# Minibinder design against an SCP-2 sterol transfer family protein

The target was an SCP-2 sterol transfer family protein from an unclassified Pelotomaculum, possibly a single domain of it.

Target sequence: MHPVNCDTASRLVGRERDLSGFDLFRFQKPGKKQVLATHLEITESLTVFKDNYNNNLRLKVMNRDWDRVVVIKATDIESLHTLTLWDGEVSLKEGASENPDLTVISDSETLADIFYGDIAPTEPYNNGTLRIMGSEDDIIRLDFISLMIWGE

Starting binder sequence: MKSKEELLPELRKRFKKVVKRMLELLEDDDDDDIDEEKWREYGQEFLEILREARKVHPGGLFKTFRSFRKIFREKLNEYRDQ

This is the structural model for those sequences.
């Protein structure tokens, strides 16, 4: 029996998932049901991501040499955050830094779902819902970090 | 020399191997006393494989990510089933 309980994603219960009777349509005109995440929900998802990184000694060791500034932009609610990776630690702040290495751009629900680990970024990136501005090497590294945290 | 598309099976094999080694190391490590040298080595190999795969994958960056995430998930499930 190996000593580690390797659930690849430990999802926080603070954001409840109630799927019964729920109709999640993508885009609707005004007056129809619309699924959005708030600035606070994005902050919470980024905090979960940050904490999972900072509490993972293996991930920190593998990425200690990768110092980067990542801006997170939710276009539908005009929300901005910055993740700073420096010397094996992640910090989070409100607002955008100037001259980021990476800018991650999507709608608020997609961003929250990605950073909580509820969805992989792959399909949103493929269909254009998620855009990531930066070098390919940096995008690959960010994908690696996400995969190591969530396992999917 | 091999075509870019013919190199993908070799890269997938290398990726399966590095993921397996990471999972074995995870099983052997204590959270308080990890083998930092091996984790750096495996992380570097993981990233290098993805960089090489991106260069040769006909579907570009997205197809590379999707393909290799599937392999990672499969290896993780095998680990859980032992």
């Amino acid at each position: 029996m190996h000593p580690v309980n390797c659930d690849t994603a430990s999802r926080l219960v603070g954001r409840e998932r109630d799927l019964s009777g729920f109709d999640l349509f993508r885009f609707q005109k005004p007056g129809k049901k619309q699924v959005l995440a708030t600035h606070l929900e994005i902050t919470e998802s980024l905090t979960v991501f940050k904490d999972n990184y900072n509490n993972n000694l293996r991930l920190k060791v593998m990425n200690r040499d990768w110092d980067r500034v990542v801006v997170i932009k939710a276009t539908d609610i005009e929300s901005l955050h910055t993740l700073t990776l420096w010397d094996g630690e992640v910090s989070l702040k409100e607002g955008a830094s100037e001259n980021p290495d990476l800018t991650v751009i999507s709608d608020s629900e997609t961003l929250a779902d990605i950073f909580y680990g509820d969805i992989a970024p792959t399909e949103p990136y493929n269909n254009g819902t998620l855009r990531i501005m930066g070098s390919e090497d940096d995008i690959i590294r960010l994908d690696f970090i996400s995969l190591m945290i969530w396992g999917e | 020399m091999k075509s870019k598309e013919e190199l993908l099976p070799e890269l997938r094999k290398r990726f399966k191997k590095v993921v397996k080694r990471m999972l074995e190391l995870l099983e052997d490590d204590d959270d308080d006393d990890i083998d930092e040298e091996k984790w750096r080595e495996y992380g570097q190999e993981f990233l290098e494989i993805l960089r090489e795969a991106r260069k040769v994958h006909p579907g570009g960056l997205f197809k590379t990510f999707r393909s290799f995430r599937k392999i990672f998930r499969e290896k993780l499930n095998e680990y859980r089933d032992q």

All structures and binding outcomes described here were computed, not measured.

## The connecting loop and the flanks of the interface

The first candidate changed the binder's glutamate 27 to aspartate in helix 1 and tyrosine 79 to phenylalanine in helix 3. Predicted binding was greatly reduced. Neither position steadily touched the target before or after, so the effect was presumably indirect. Elsewhere, binder Asp29 lost its salt bridge to target Arg58, and the packing around target Met62 rearranged.

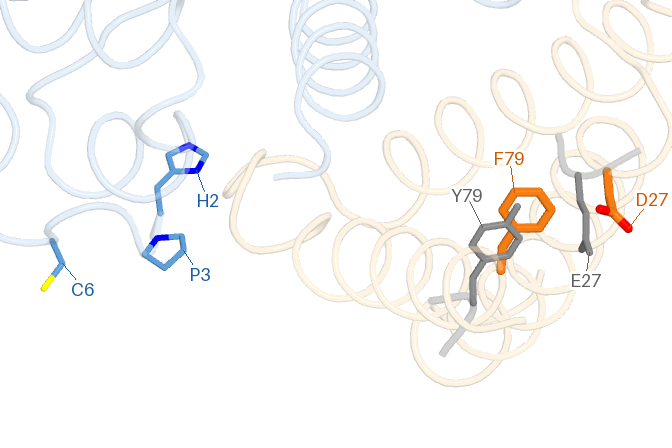
Glutamate 27 to aspartate and tyrosine 79 to phenylalanine, with old side chains in gray, new ones in orange and target His2, Pro3 and Cys6 in blue. Here and below, any dashes link polar atoms that lie close in one sampled model; the text counts only contacts that most of the models share.

Changing arginine 40 to asparagine in helix 2, with tyrosine 79 to threonine, was predicted to destabilize the complex severely. Arg40 had lain against target Val61, which a shorter side chain might not reach. The candidate could not be placed reliably on the target, however, so its contacts were unknown.

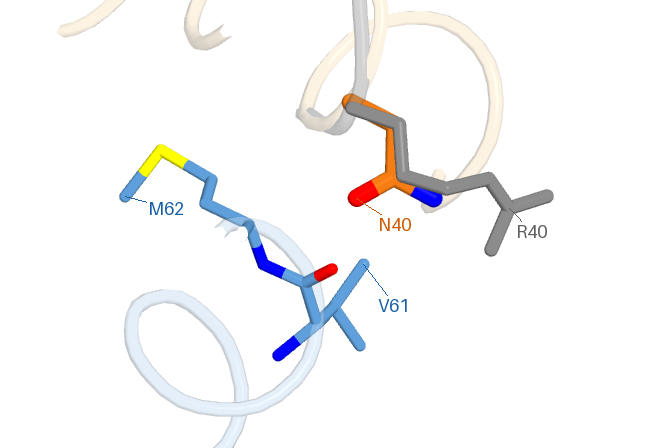
Arginine 40 to asparagine, laid onto the earlier pose, with target Val61 and Met62.

With aspartate 30 to glycine in the loop and leucine 76 to lysine in helix 3, predicted binding was improved. Leu76 had only grazed target Gly151, whereas lysine hydrogen-bonded to its backbone, plausibly a better use of an exposed polar group. Gly30 brushed target Arg58, although binder Asp31 lost its salt bridge there. Either edit could have been responsible, and both entered the working design.

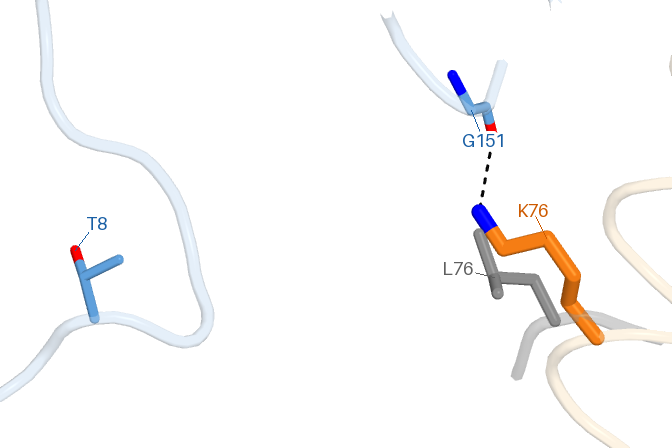
Leucine 76 to lysine, with target Thr8 and Gly151.

Leucine 23 to phenylalanine in helix 1, paired with aspartate 31 to asparagine in the loop, sharply reduced predicted binding. Position 23 made no steady target contact either way, and position 31 gave up only a faint touch on target Leu57. Further away, binder Phe65 left target Ile139 and binder Arg69 left target Pro121. The edited residues' own contacts did not explain the drop.

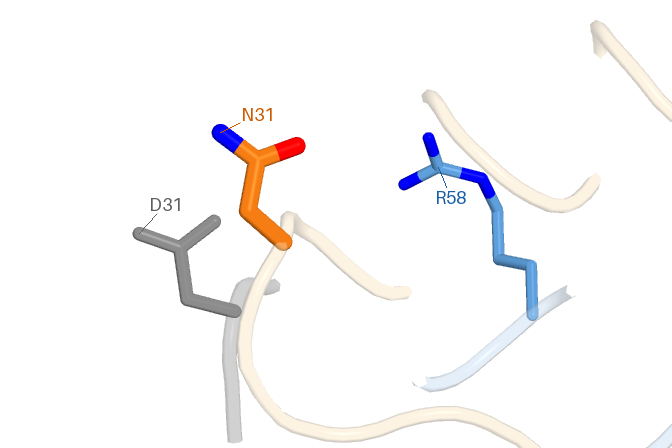
Aspartate 31 to asparagine, with target Arg58.

## Around the target's Asp143 and Arg58

The next candidate combined glycine 30 to glutamine with phenylalanine 65 to tyrosine in helix 3, and was predicted to destabilize the complex strongly. Gln30 brushed target Arg58 as glycine had. Phe65 had rested on target Ile139, Ile140 and Asp143, but tyrosine kept only Asp143, and binder Arg69 and Lys76 lost hydrogen bonds to the target backbone. The added hydroxyl may have crowded this partly hydrophobic site.

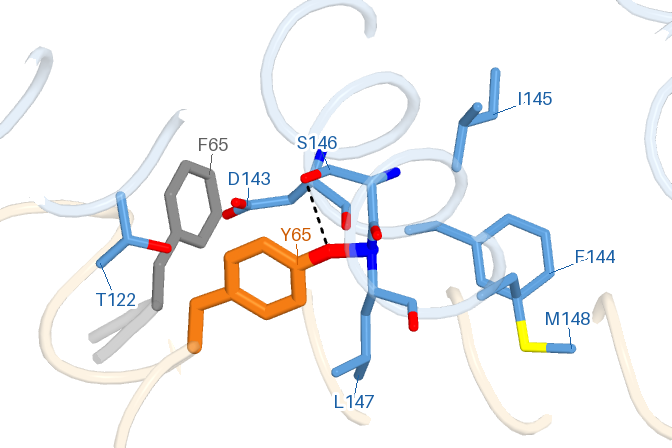
Phenylalanine 65 to tyrosine, with target Thr122, Asp143, Phe144 and Leu147.

Predicted binding fell steeply with aspartate 31 to asparagine and lysine 76 to glutamate. Asn31 only skimmed target Leu57 and Arg58. Glutamate cannot donate the hydrogen bond that lysine had made to target Gly151, and it paired with target Arg58 instead, in a shifted pose. Binder Leu61 left target Ile139 and Ile140, suggesting that the new salt bridge came at the expense of packing.

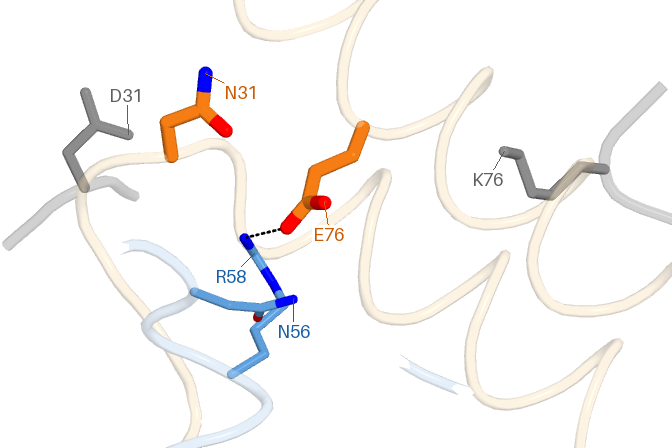
Lysine 76 to glutamate and aspartate 31 to asparagine, with target Asn56 and Arg58 and the old binder laid onto the new pose.

Glutamate 27 to leucine and glutamate 36 to isoleucine, the latter in helix 2, together greatly reduced predicted binding. Glu36 had leaned on target Val61, while Glu27 had no steady partner. Isoleucine might seem a natural match for valine, but no trustworthy pose emerged, leaving the cause uncertain.

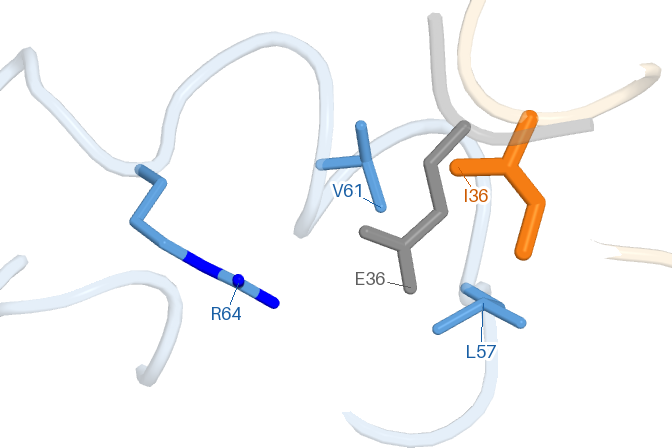
Glutamate 36 to isoleucine, with target Leu57, Val61 and Arg64.

## The target's hydrophobic surfaces

In helix 3, phenylalanine 72 to isoleucine and arginine 73 to isoleucine were predicted to destabilize the complex markedly. Phe72 had covered target Leu147, Met148 and Gly151, whereas isoleucine scarcely reached Leu147. Position 73 also lost its contact with target Glu152. The shorter, branched side chains probably could not span the same surface.

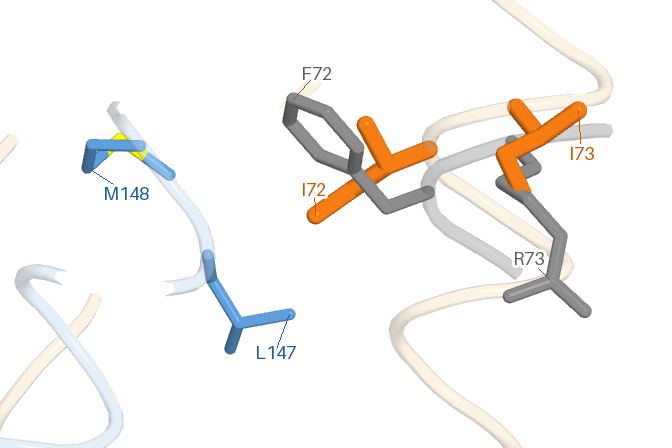
Phenylalanine 72 to isoleucine and arginine 73 to isoleucine, with target Leu147 and Met148 and the old binder laid onto the new pose.

For glutamate 36 to tyrosine with leucine 61 to glycine in helix 3, predicted binding was much reduced. Tyr36 spread beyond target Val61 onto Leu57 and Arg58, but Gly61 all but abandoned target Ile139 and Ile140. The pose moved, and binder Asp29 lost its salt bridge. Removing a hydrophobic side chain, and placing flexible glycine in a helix, may have outweighed the new packing.

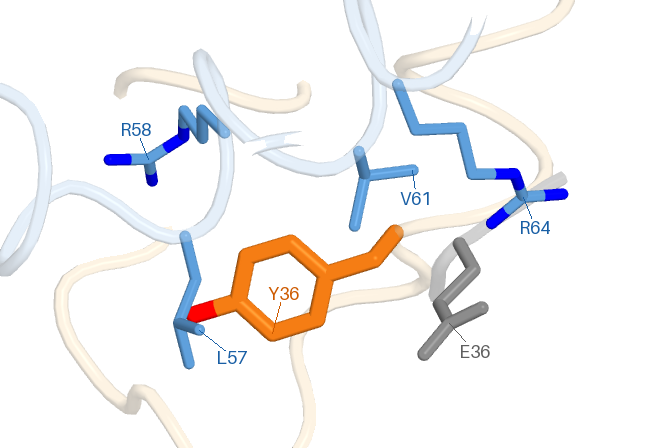
Glutamate 36 to tyrosine, with target Leu57, Arg58, Val61 and Arg64.

Leucine 23 to phenylalanine, this time with phenylalanine 65 to leucine, was predicted to stabilize the complex. Phe23 again had no steady target contact. Leu65 kept target Asp143 while releasing Ile139 and Ile140, and binder Arg69 gained packing against target Glu152. Tyrosine had released the same isoleucines, so leucine's smaller size may have mattered, perhaps by letting helix 3 settle. Neither edit was tested alone, and both joined the working design.

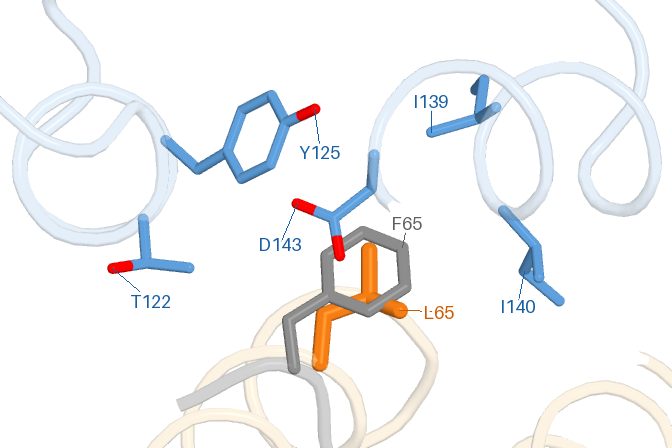
Phenylalanine 65 to leucine, with target Thr122, Tyr125, Ile139, Ile140 and Asp143.

## Helix 2 and the periphery

A large reduction in predicted binding followed glycine 43 to isoleucine in helix 2 and aspartate 81 to asparagine in helix 3. Position 81 stayed clear of the target. Gly43 had lightly touched target Met62 and Phe144, while isoleucine met target Arg141 instead. Binder Arg40 came off target Val61 and binder Phe46 off target Met148, as though the added bulk had wedged the surfaces apart.

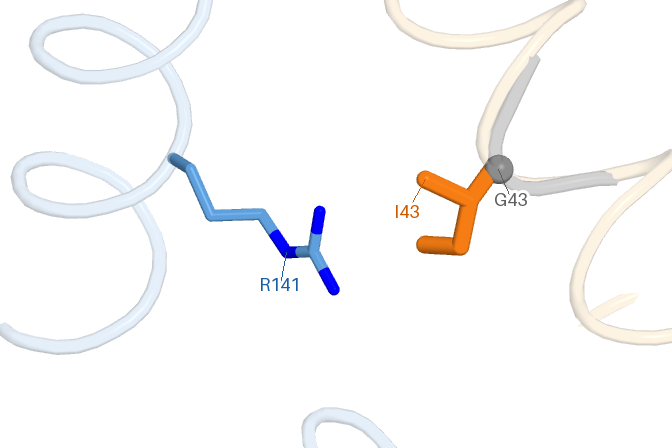
Glycine 43 to isoleucine, with target Arg141 and the old binder laid onto the new pose.

When glycine 43 to isoleucine was paired with arginine 51 to isoleucine, also in helix 2, predicted binding was again greatly reduced. Ile51 kept the contact with target Asp137 and removed a positive charge near target Arg141. Ile43 now pressed against target Met62 and Phe144, but binder Phe46 and Phe72 both lost target Met148. Both Ile43 candidates thus suggested little room at this position.

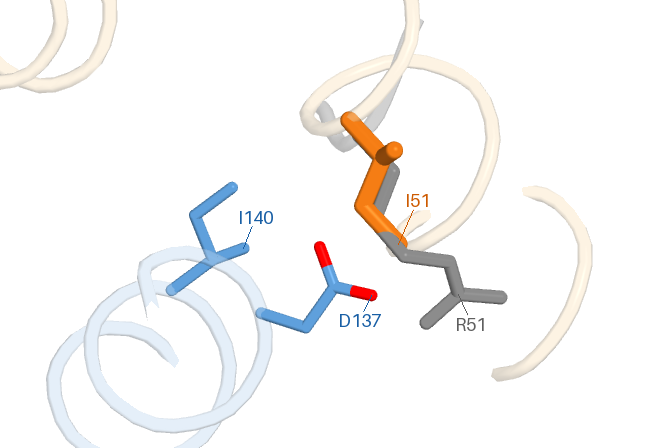
Arginine 51 to isoleucine, with target Asp137 and Ile140.

Aspartate 31 to asparagine with tyrosine 79 to phenylalanine left predicted binding essentially unchanged, and the working design stayed as it was. Neither position engaged the target before or after. Both edits had appeared in much poorer candidates, so those losses may have come from their partner edits or the earlier backgrounds.

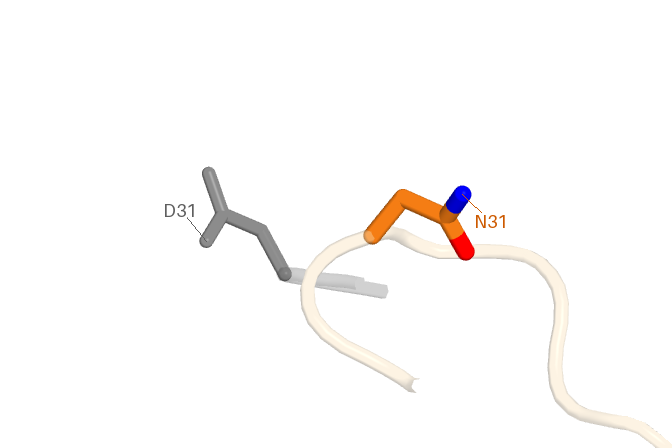
Aspartate 31 to asparagine, with no target residue close enough to be drawn.

## The contact faces of helices 3 and 1

Two helix 3 edits, phenylalanine 62 to tryptophan and phenylalanine 72 to lysine, were predicted to destabilize the complex substantially. In an altered pose, position 62 traded target Tyr125 for Thr122. Lys72 hydrogen-bonded to the backbone of target Gly151 but left Leu147 and Met148. A charged side chain was probably a poor substitute for a ring on that nonpolar patch.

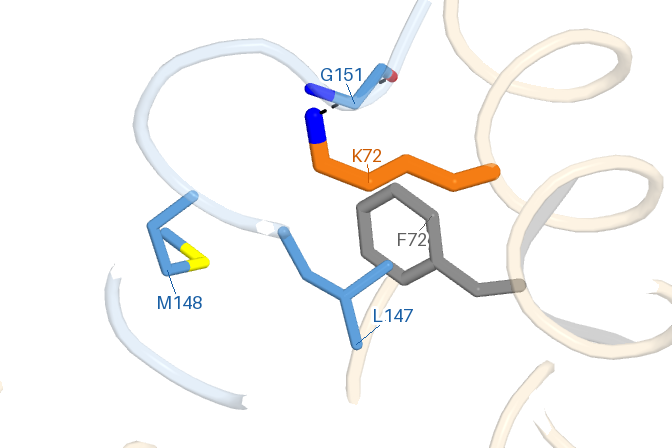
Phenylalanine 72 to lysine, with target Leu147, Met148 and Gly151.

Predicted binding was about the same after leucine 26 to methionine in helix 1 and tyrosine 79 to phenylalanine, and neither was kept. Methionine lay against target Arg58 as leucine had, suggesting that either nonpolar chain suited the arginine's aliphatic stem. Position 79 again made no steady contact.

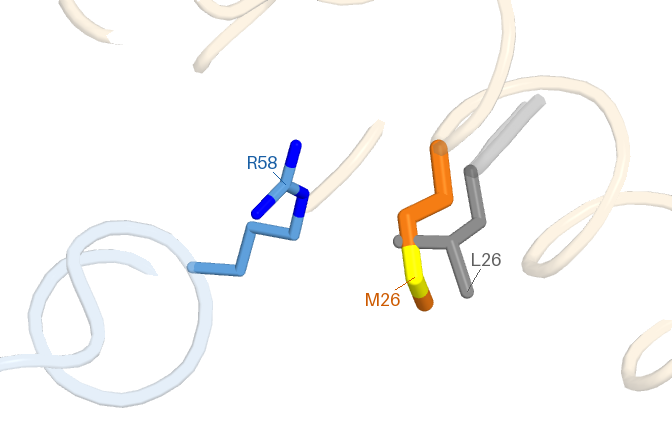
Leucine 26 to methionine, with target Arg58.

Leucine 61 to tyrosine and lysine 63 to histidine, both in helix 3, reduced predicted binding by a wide margin. Leu61 had nestled against target Glu136, Ile139 and Ile140, but tyrosine only grazed Ile140 and Asp143. His63 lost lysine's faint contact with target Asn126. Taken with the glycine candidate, this suggested that position 61 needed a medium-sized hydrophobic side chain.

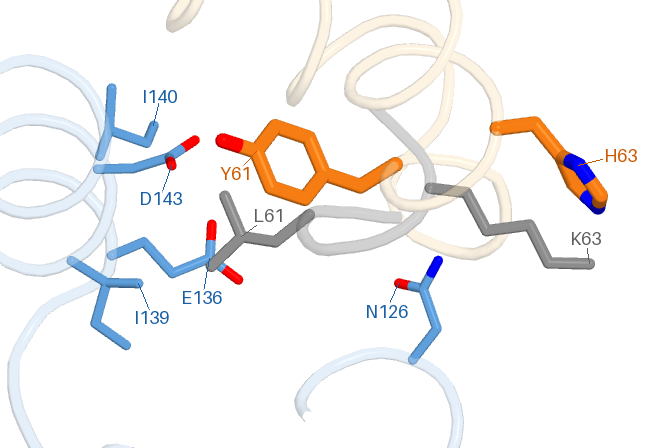
Leucine 61 to tyrosine and lysine 63 to histidine, with target Asn126, Glu136, Ile139, Ile140 and Asp143.

## The charged contacts

The candidate carrying glutamate 36 to lysine and arginine 69 to asparagine, in helix 3, showed greatly reduced predicted binding. Arg69 had formed a salt bridge with target Asp143, hydrogen-bonded to the backbone of Glu152, and packed against Pro121, Thr122, Leu147 and Glu152. Asparagine managed only a hydrogen bond to Asp143 and contact with Leu147, presumably lacking the reach and charge. Lys36 left target Val61, and the pose shifted.

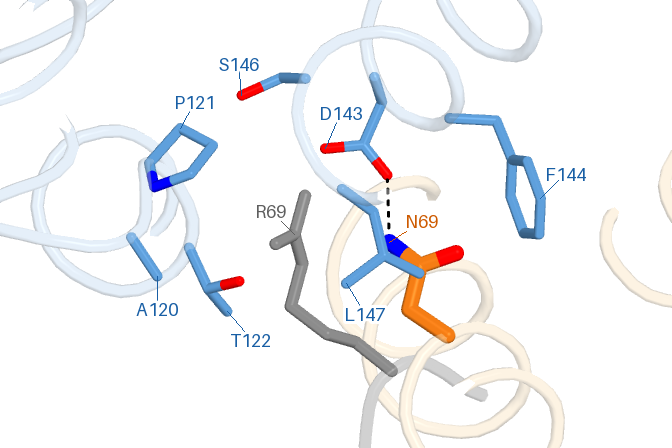
Arginine 69 to asparagine, with target Pro121, Thr122, Asp143 and Leu147.

Aspartate 29 to serine in the loop, with glutamate 36 to asparagine, was predicted to destabilize the complex. Asn36 retained target Val61, but Ser29 lost both the packing and the salt bridge with target Arg58. Binder Asp31 took up a salt bridge there, apparently without fully compensating, and binder Ile34 slipped off target Leu57.

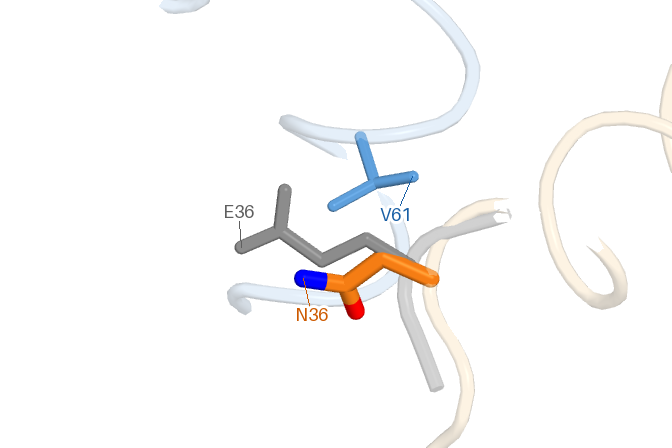
Glutamate 36 to asparagine, with target Val61.

With arginine 69 to glutamate and phenylalanine 72 to alanine, predicted binding was severely reduced. Glu69 kept only target Leu147, Ala72 made no steady contact, and the binder repositioned. A negative charge probably suited the neighborhood of target Asp143 poorly, while alanine was too short to replace the ring.

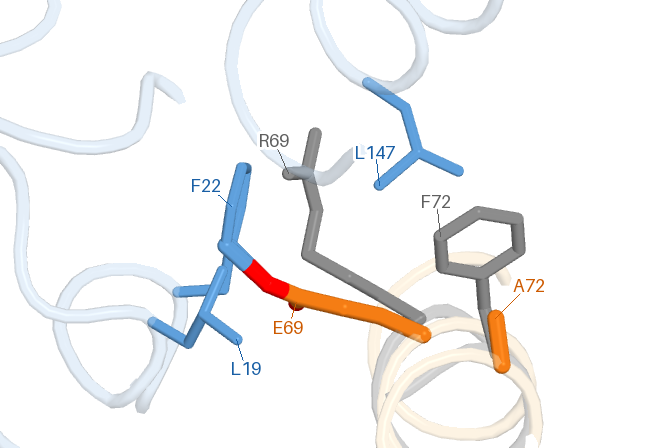
Arginine 69 to glutamate and phenylalanine 72 to alanine, with target Leu19, Phe22 and Leu147 and the old binder laid onto the new pose.

## The interface as a whole

The best design carried leucine 23 to phenylalanine, aspartate 30 to glycine, phenylalanine 65 to leucine and leucine 76 to lysine. Its predicted binding was greatly improved over the start, and its interface was modelled with confidence.

Final binder sequence: MKSKEELLPELRKRFKKVVKRMFELLEDDGDDDIDEEKWREYGQEFLEILREARKVHPGGLFKTLRSFRKIFREKKNEYRDQ

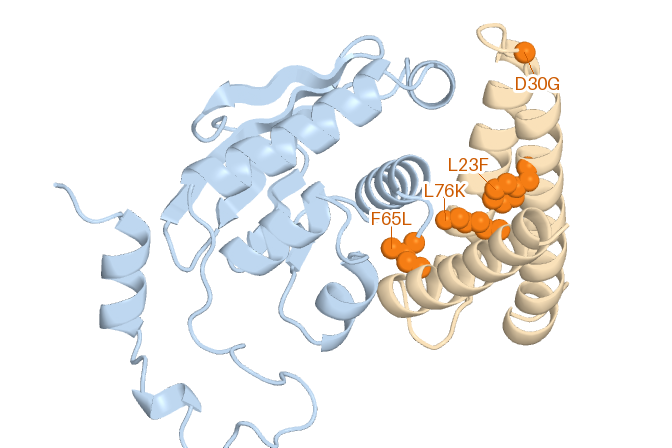
The final complex, with the target in pale blue, the binder in pale orange and side chains that differ from the start as orange spheres.

Because edits came in pairs, preferences at single positions remained inferences. The predictions favored hydrophobic cover along the target helix running from Glu136 to Met148. Binder Leu61 and Leu50 met target Ile140, binder Phe46 and Leu47 met target Phe144, and the ring of binder Phe72 covered target Leu147 and Met148. Compact residues were favored where space seemed limited, with glycine at binder position 43 and leucine at 65.

Around this core, the predictions favored binder Arg69 against target Asp143, and a hydrogen-bond donor such as binder Lys76 at the backbone of target Gly151. On the other flank, they favored acidic binder Asp29 and a nonpolar residue at 26 beside target Arg58, with binder Glu36 and Arg40 retained against target Val61.

The predictions disfavored candidates with isoleucine at binder position 43, glycine or tyrosine at 61, tyrosine at 65, a shorter neutral or acidic residue at 69, no ring at 72, or glutamate at 76. New contacts generally did not help when they displaced the established packing.